Editing a nanobody against UPF0102 protein CHY_1414

The target was UPF0102 protein CHY_1414 from Carboxydothermus: MNRRELGQKWEELAEQYLRKKGYKILTRNYQIRGGEIDIVAQDGEFLVFIEVRFRSDISFGTPSETVNEKKKASLKKAIKVYIHENFLYHLQPRVDFIGIEQKDNRFFVNHYQNVLDF

The starting nanobody, numbered sequentially rather than by an antibody scheme, was: DVQLVESGGGLVNPGGSLRLSCAASGRTSDILAMGWFRQAPGKEREFVVAIFWVESGPDAVSLEGRFTISRDNAKNTVYLQINSLRPEDTAVYYCASAFPTPNGDFSLPENYDYWGQGTLVTVSS

Predicted structure:
Amino acid sequence: MNRRELGQKWEELAEQYLRKKGYKILTRNYQIRGGEIDIVAQDGEFLVFIEVRFRSDISFGTPSETVNEKKKASLKKAIKVYIHENFLYHLQPRVDFIGIEQKDNRFFVNHYQNVLDF
Amino acid sequence: DVQLVESGGGLVNPGGSLRLSCAASGRTSDILAMGWFRQAPGKEREFVVAIFWVESGPDAVSLEGRFTISRDNAKNTVYLQINSLRPEDTAVYYCASAFPTPNGDFSLPENYDYWGQGTLVTVSS
Repeated sequence: MNRRELGQKWEELAEQYLRKKGYKILTRNYQIRGGEIDIVAQDGEFLVFIEVRFRSDISFGTPSETVNEKKKASLKKAIKVYIHENFLYHLQPRVDFIGIEQKDNRFFVNHYQNVLDF
Repeated sequence: DVQLVESGGGLVNPGGSLRLSCAASGRTSDILAMGWFRQAPGKEREFVVAIFWVESGPDAVSLEGRFTISRDNAKNTVYLQINSLRPEDTAVYYCASAFPTPNGDFSLPENYDYWGQGTLVTVSS
């Protein structure tokens, strides 16, 4: 399985994880000039913007920072455009991070909620 | 709730192979992961192998050499293929299912919500 096909399978796994937790998936692979969001979902009153990452043979561990400042700016830009385009001003925006980790033919799902302040 | 029923255990010679089955019923659409554990006499329950229960996930996963978990979604069933059996593989084998849990390590039994009654595998010494 090539790297592109593997990345698609992990994004689909993250989506299924969210659906099984009761999230409503609104948009996949949202892109604008200068920003992108892997999954947009609704969790009750929260509008959740999800970044999906996969690491093979490497644990995420407890990194001090999971998103650099350039990525933060890009995400905030895309979030503002998404909310404006869809008239979703009544929902509370939230950014989540889902890391999928493979070790010894096992998969770990690490869901970090509310990883950026607004 | 989820109900799990294991089958396929038995007596087998060293070097042989065995295929265990675990049939799931109930709230199977909510299951995120299925796993196999085993418990030898006088030992703690140990993880064998697991698989994500999603349409886009792998249909089979092998653990380093001898253990392969596979799934048949149409039958709500997972299988454990055990090859090159050794006397130390003698144990009760348990099937378990897990609902989604944030930050889940599916090698840990505490992350599984429902368990089968187990099936005994005995490898001659």

All structures and binding outcomes below were computed, and none was measured.

Round 1 changed glycine 104 to asparagine and phenylalanine 106 to isoleucine in the binder's CDR3 loop. Gly104 had shared a backbone hydrogen bond with target Val109, and Phe106 had grazed target Phe107 and Val109. The pair was expected to lower affinity and was dropped. The variant could not be placed reliably on the target, so neither edit could be singled out.

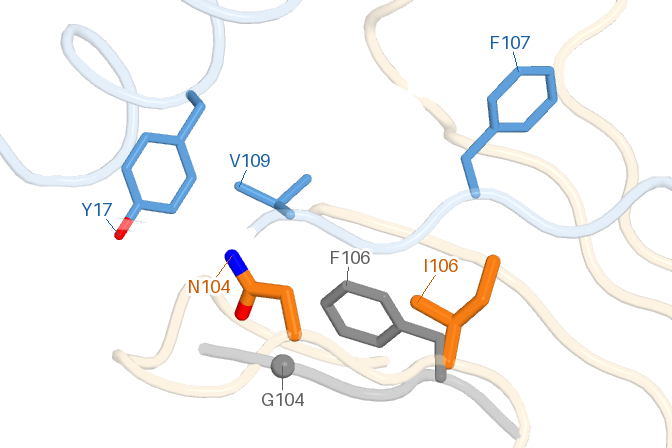
Glycine 104 to asparagine and phenylalanine 106 to isoleucine are overlaid on the parent pose, with old side chains gray, new ones orange, and target Tyr17, Phe107 and Val109 blue. These views use one predicted model apiece and draw its polar contacts as dashes; a bond that most other predictions lack is treated as absent in the text.

Round 2 changed valine 54 to isoleucine in CDR2, with threonine 101 to alanine and serine 107 to valine in CDR3. Val54 had rested against target Leu13 and Gln16, Thr101 had brushed target Tyr17 and Val109, and Ser107 had no lasting partner. The prediction was a setback, and the parent sequence stood. No dependable binding geometry emerged to explain why.

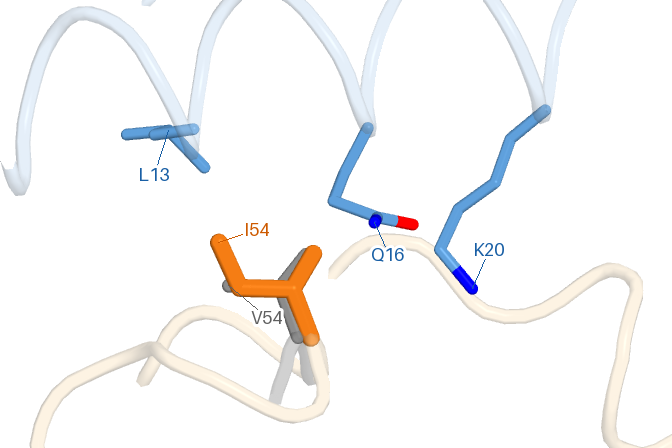
Valine 54 to isoleucine is overlaid on the parent pose beside target Leu13, Gln16 and Lys20.

Round 3 changed proline 102 to aspartate in CDR3. The proline had only skimmed target Tyr17, Lys21, Val109 and His111. With this edit applied, binding was predicted to strengthen, and the variant became the parent sequence. Asp102 formed a salt bridge with target Lys21 and a hydrogen bond to target Gln113, and it lay against target His111, bonding backbone to backbone. The gain probably came from setting a carboxylate beside a positive charge. Replacing proline also freed a backbone NH, which may have helped the loop pair with the target strand.

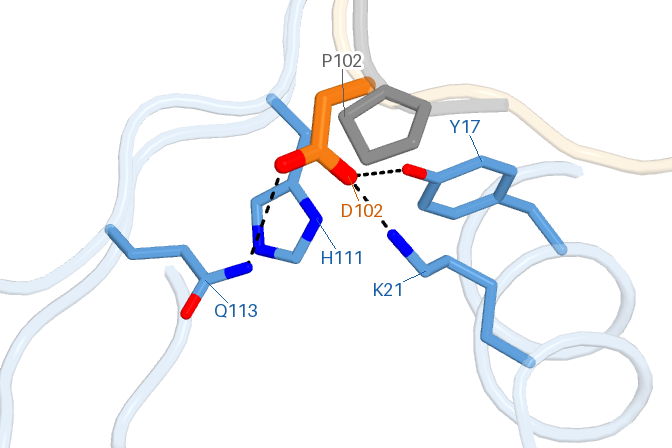
Proline 102 to aspartate is shown with target Tyr17, Lys21, His111 and Gln113.

Round 4 changed isoleucine 51 to aspartate in CDR2 and aspartate 102 to glutamine. Ile51 had lightly touched target Phe107, while Asp102 had held target Lys21, His111 and Gln113. The variant was flagged as probably looser than the parent sequence in the prediction and was set aside. Asp51 still grazed target Phe107, but Gln102 had no steady partner. Binder Asn103 gained a hydrogen bond to the backbone of target His111, and binder Leu63 left target Asn105. Losing the aspartate's bonds was a likely cost, though the new charge beside an aromatic ring may also have mattered.

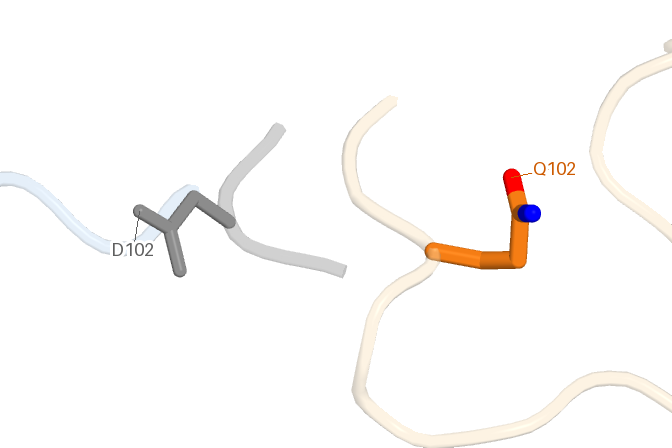
Aspartate 102 to glutamine is shown with the parent overlaid on the new pose and no target residue near enough to draw.

Round 5 changed proline 58 to glutamine in CDR2 and glycine 104 to lysine. Pro58 had made no lasting contact, and Gly104 had bonded to the backbone of target Val109. Swapped into the parent sequence, these edits greatly impaired predicted binding and were dropped. The modelled complex was too uncertain to reveal a cause.

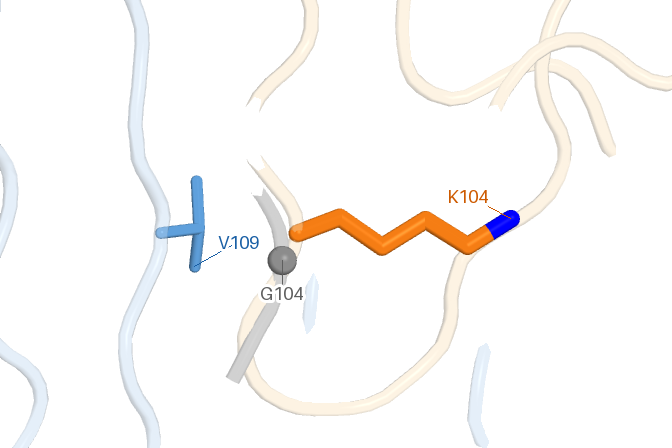
Glycine 104 to lysine is shown beside target Val109.

Round 6 changed isoleucine 51 to phenylalanine, proline 58 to valine and, in CDR3, aspartate 105 to alanine. Ile51 had brushed target Phe107, Pro58 had no steady partner, and Asp105 had leaned on target Phe108. The edits were expected to lower affinity sharply and were not kept. Without a trustworthy pose, their effects could not be traced.

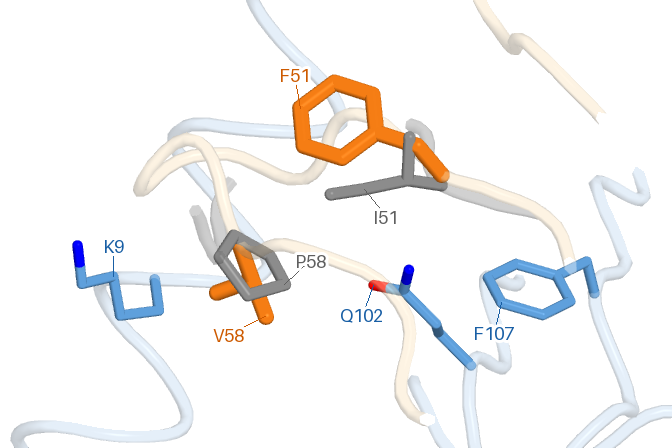
Proline 58 to valine and isoleucine 51 to phenylalanine are overlaid on the parent pose near target Lys9, Gln102 and Phe107.

Round 7 changed phenylalanine 52 to arginine in CDR2, aspartate 102 to asparagine and glycine 104 to arginine. Phe52 had nestled among target Leu13, Ile100, Phe107 and Val109, Asp102 had engaged target Lys21, His111 and Gln113, and Gly104 had bonded to target Val109. The computed result was a large setback, and the parent sequence stood. No clear pose formed. Putting a charge into a hydrophobic patch and removing the salt bridge were both plausible causes.

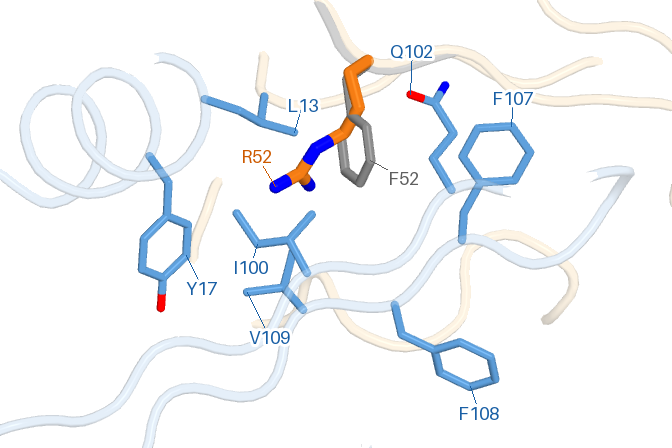
Phenylalanine 52 to arginine is overlaid on the parent pose among target residues including Leu13, Ile100, Phe107 and Val109.

Round 8 changed glutamate 55 to serine in CDR2 and aspartate 102 to threonine. Glu55 had no regular partner, whereas Asp102 had linked target Lys21, His111 and Gln113. With these edits applied, binding was predicted to weaken greatly, and both were discarded. The binder's placement was uncertain, but neutral threonine could not have replaced the salt bridge.

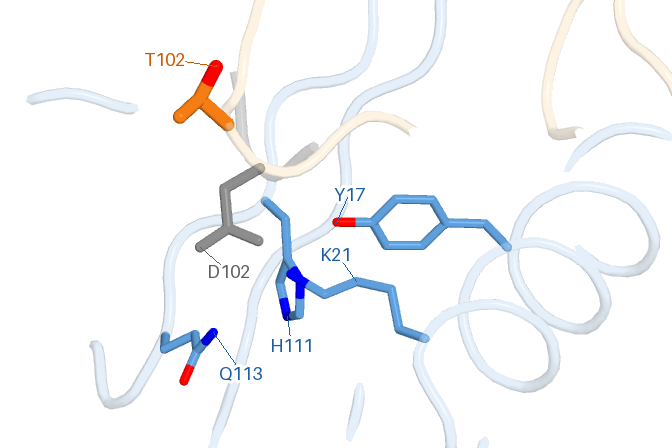
Aspartate 102 to threonine is overlaid on the parent pose with target Tyr17, Lys21, His111 and Gln113.

Round 9 changed proline 100 to serine in CDR3. The proline had sat against Tyr17, Lys20 and Lys21 on a target helix. The prediction flagged the variant as probably far looser than the parent sequence, so proline stayed. Although no reliable complex emerged, the loss belonged to this edit alone. The ring probably supplied both a nonpolar surface and a constraint on the loop's shape.

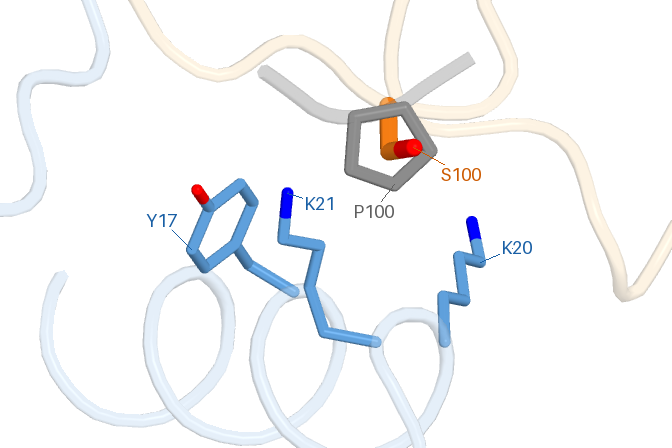
Proline 100 to serine is shown with target Tyr17, Lys20 and Lys21.

Round 10 changed proline 100 to valine, aspartate 102 to leucine and asparagine 103 to glycine. Pro100 had met the target helix, Asp102 had held target Lys21, His111 and Gln113, and Asn103 had skimmed target Val109 through Tyr112. Swapped into the parent sequence, the edits severely impaired predicted binding and were rejected. The pose was unresolved, but a more flexible loop lacking its salt bridge was a reasonable explanation.

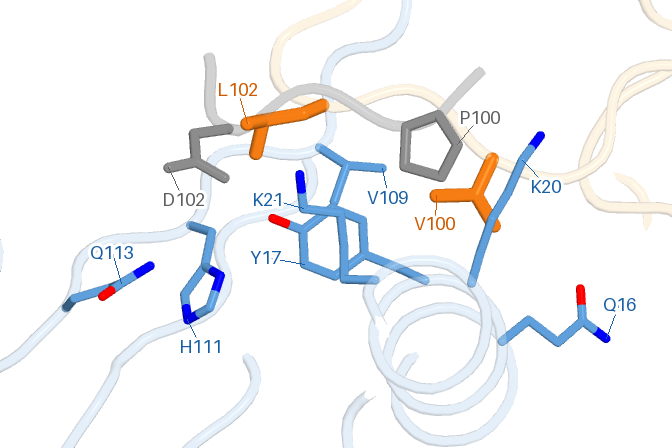
Aspartate 102 to leucine and proline 100 to valine are shown with target residues including Tyr17, Lys20, Lys21 and His111.

Round 11 changed glutamate 55 to aspartate and glycine 104 to leucine. Glu55 had lacked a steady contact, and Gly104 had paired with the backbone of target Val109. The edits were expected to raise affinity, and both entered the parent sequence. Leu104 kept the backbone bond, Asp55 grazed target Gln16, and binder Asn103 gained a hydrogen bond to target Asn110. Position 104 evidently had room for a side chain. A nonpolar one may have suited the neighbouring valine better than asparagine, lysine or arginine, though none was tested alone.

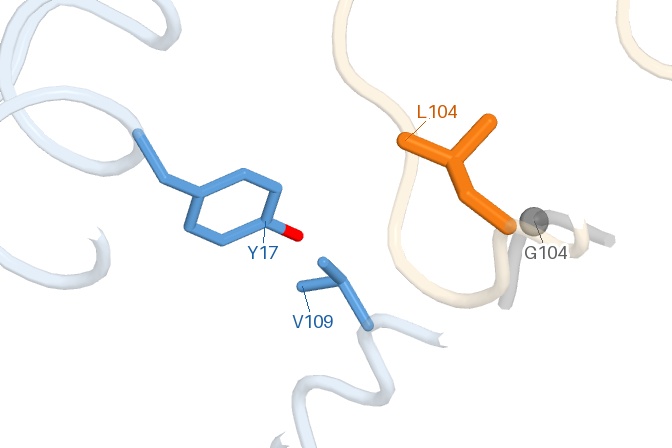
Glycine 104 to leucine is shown with target Tyr17 and Val109.

Round 12 changed serine 56 to glycine in CDR2, threonine 101 to glycine and aspartate 102 to leucine. Ser56 had brushed target Glu12 and Gln16, the Thr101 backbone had bonded to target Tyr17, and Asp102 had engaged target Lys21, His111 and Gln113. The prediction was a large setback, and nothing was kept. Gly56 lost contact, while Gly101 retained its bond. Leu102 lay against target His111 and Gln113 and kept the backbone pairing, but lost the salt bridge and the hydrogen bond to Gln113. This suggested that nonpolar contact could not replace the carboxylate, although the two glycines may also have loosened their loops.

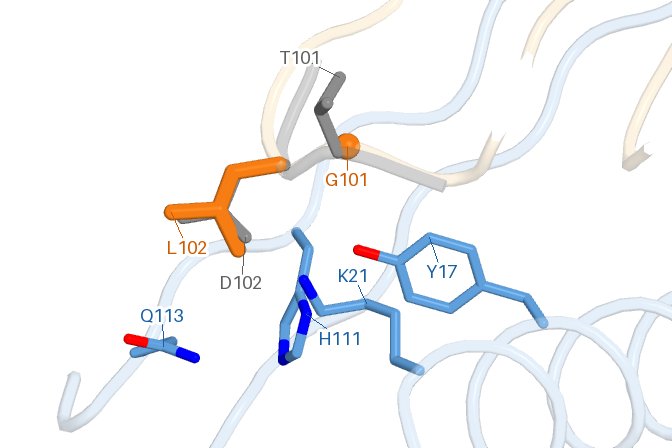
Aspartate 102 to leucine and threonine 101 to glycine are shown with target Tyr17, Lys21, His111 and Gln113.

Round 13 changed tryptophan 53 to aspartate and aspartate 55 to histidine in CDR2. The old residues had lightly touched target Lys20 and Gln16, respectively. With the pair applied, binding was predicted to weaken, and the parent sequence stood. Asp53 gained a hydrogen bond from its backbone to target Lys20, and His55 still grazed target Gln16, so the contacts did not explain the decline.

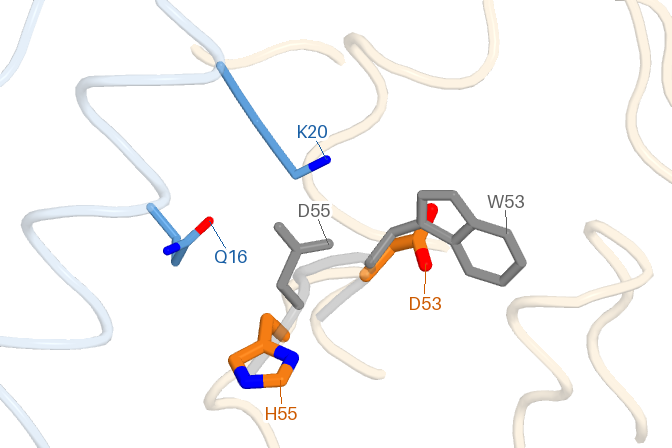
Tryptophan 53 to aspartate and aspartate 55 to histidine are shown with target Gln16 and Lys20.

Round 14 changed tryptophan 53 to alanine, threonine 101 to arginine and phenylalanine 106 to leucine. Trp53 had skimmed target Lys20, the Thr101 backbone had bonded to target Tyr17, and Phe106 had just reached target Phe107. The prediction flagged the variant as probably tighter, and it became the parent sequence. Ala53 made no steady contact, Arg101 kept the backbone bond, and Leu106 settled against target Phe107 and paired with its backbone. Binder Leu32 gained contact with target Lys20, while Asp102 stopped pressing against target His111 and Asn103 lost its bond to target Asn110. Longer pairing along the target strand may have outweighed these losses, but no single edit could be credited.

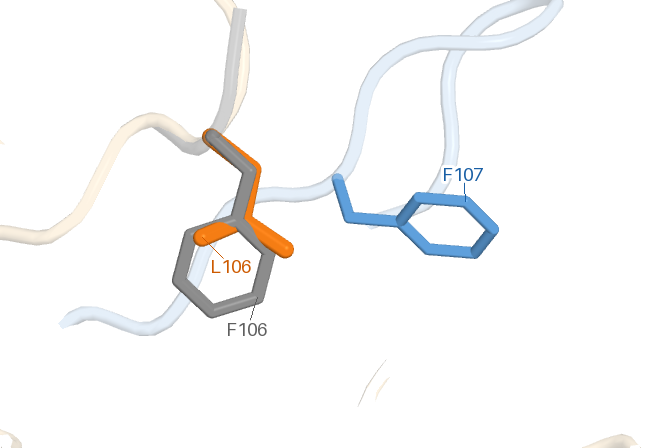
Phenylalanine 106 to leucine is shown beside target Phe107.

Round 15 changed serine 29 to glycine in CDR1 and aspartate 102 to serine. The Ser29 backbone had bonded to target Lys20, and Asp102 to target Lys21, His111 and Gln113. Swapped into the parent sequence, the pair greatly impaired predicted binding and was dropped. No convincing pose remained, and the missing carboxylate was again a likely contributor.

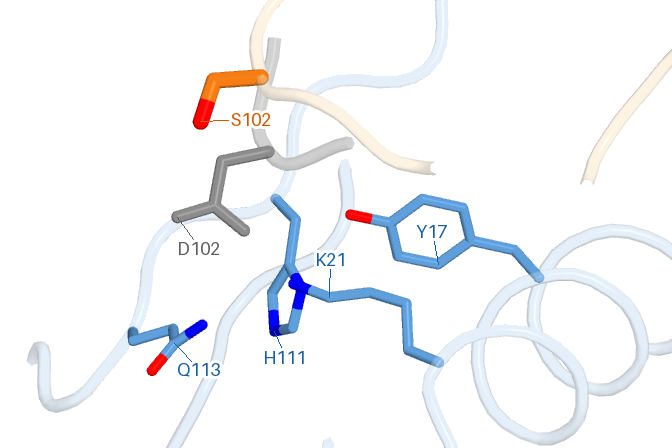
Aspartate 102 to serine is shown with target Tyr17, Lys21, His111 and Gln113.

The best design came from round 14 and was predicted to bind far better than the starting nanobody. It carried Ala53, Asp55, Arg101, Asp102, Leu104 and Leu106: DVQLVESGGGLVNPGGSLRLSCAASGRTSDILAMGWFRQAPGKEREFVVAIFAVDSGPDAVSLEGRFTISRDNAKNTVYLQINSLRPEDTAVYYCASAFPRDNLDLSLPENYDYWGQGTLVTVSS

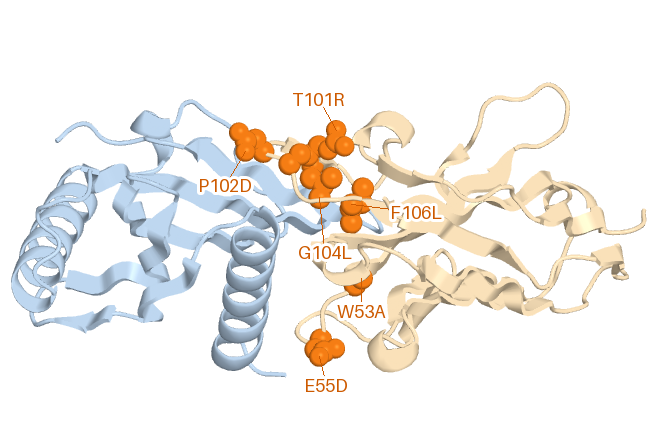
The final complex is shown with the target pale blue, the binder pale orange and the changed side chains as orange spheres.

The predictions favored a binder that held a target helix and a target strand together. The clearest preferences, each isolated by a single edit, were for an acidic Asp102 beside target Lys21 and a rigid Pro100 against target Tyr17, Lys20 and Lys21. Along the strand, binder residues 102, 104 and 106 paired with the backbones of target His111, Val109 and Phe107, and the leucines at 104 and 106 added nonpolar contact. In the final model, binder Asp105 formed a salt bridge with target Arg106, and binder Ser107 hydrogen-bonded to the same residue.

The favored design also kept aromatic Phe52 on target Leu13, Val109 and Phe107, nonpolar Leu32 and Val54 against the helix, and backbone bonds from Ser29 and Ile31 to target Lys20. The predictions argued against replacing Pro100 or removing the charge at binder position 102. More tentatively, because those edits came in groups, they argued against a charge at binder position 52 and a polar or positively charged side chain at 104.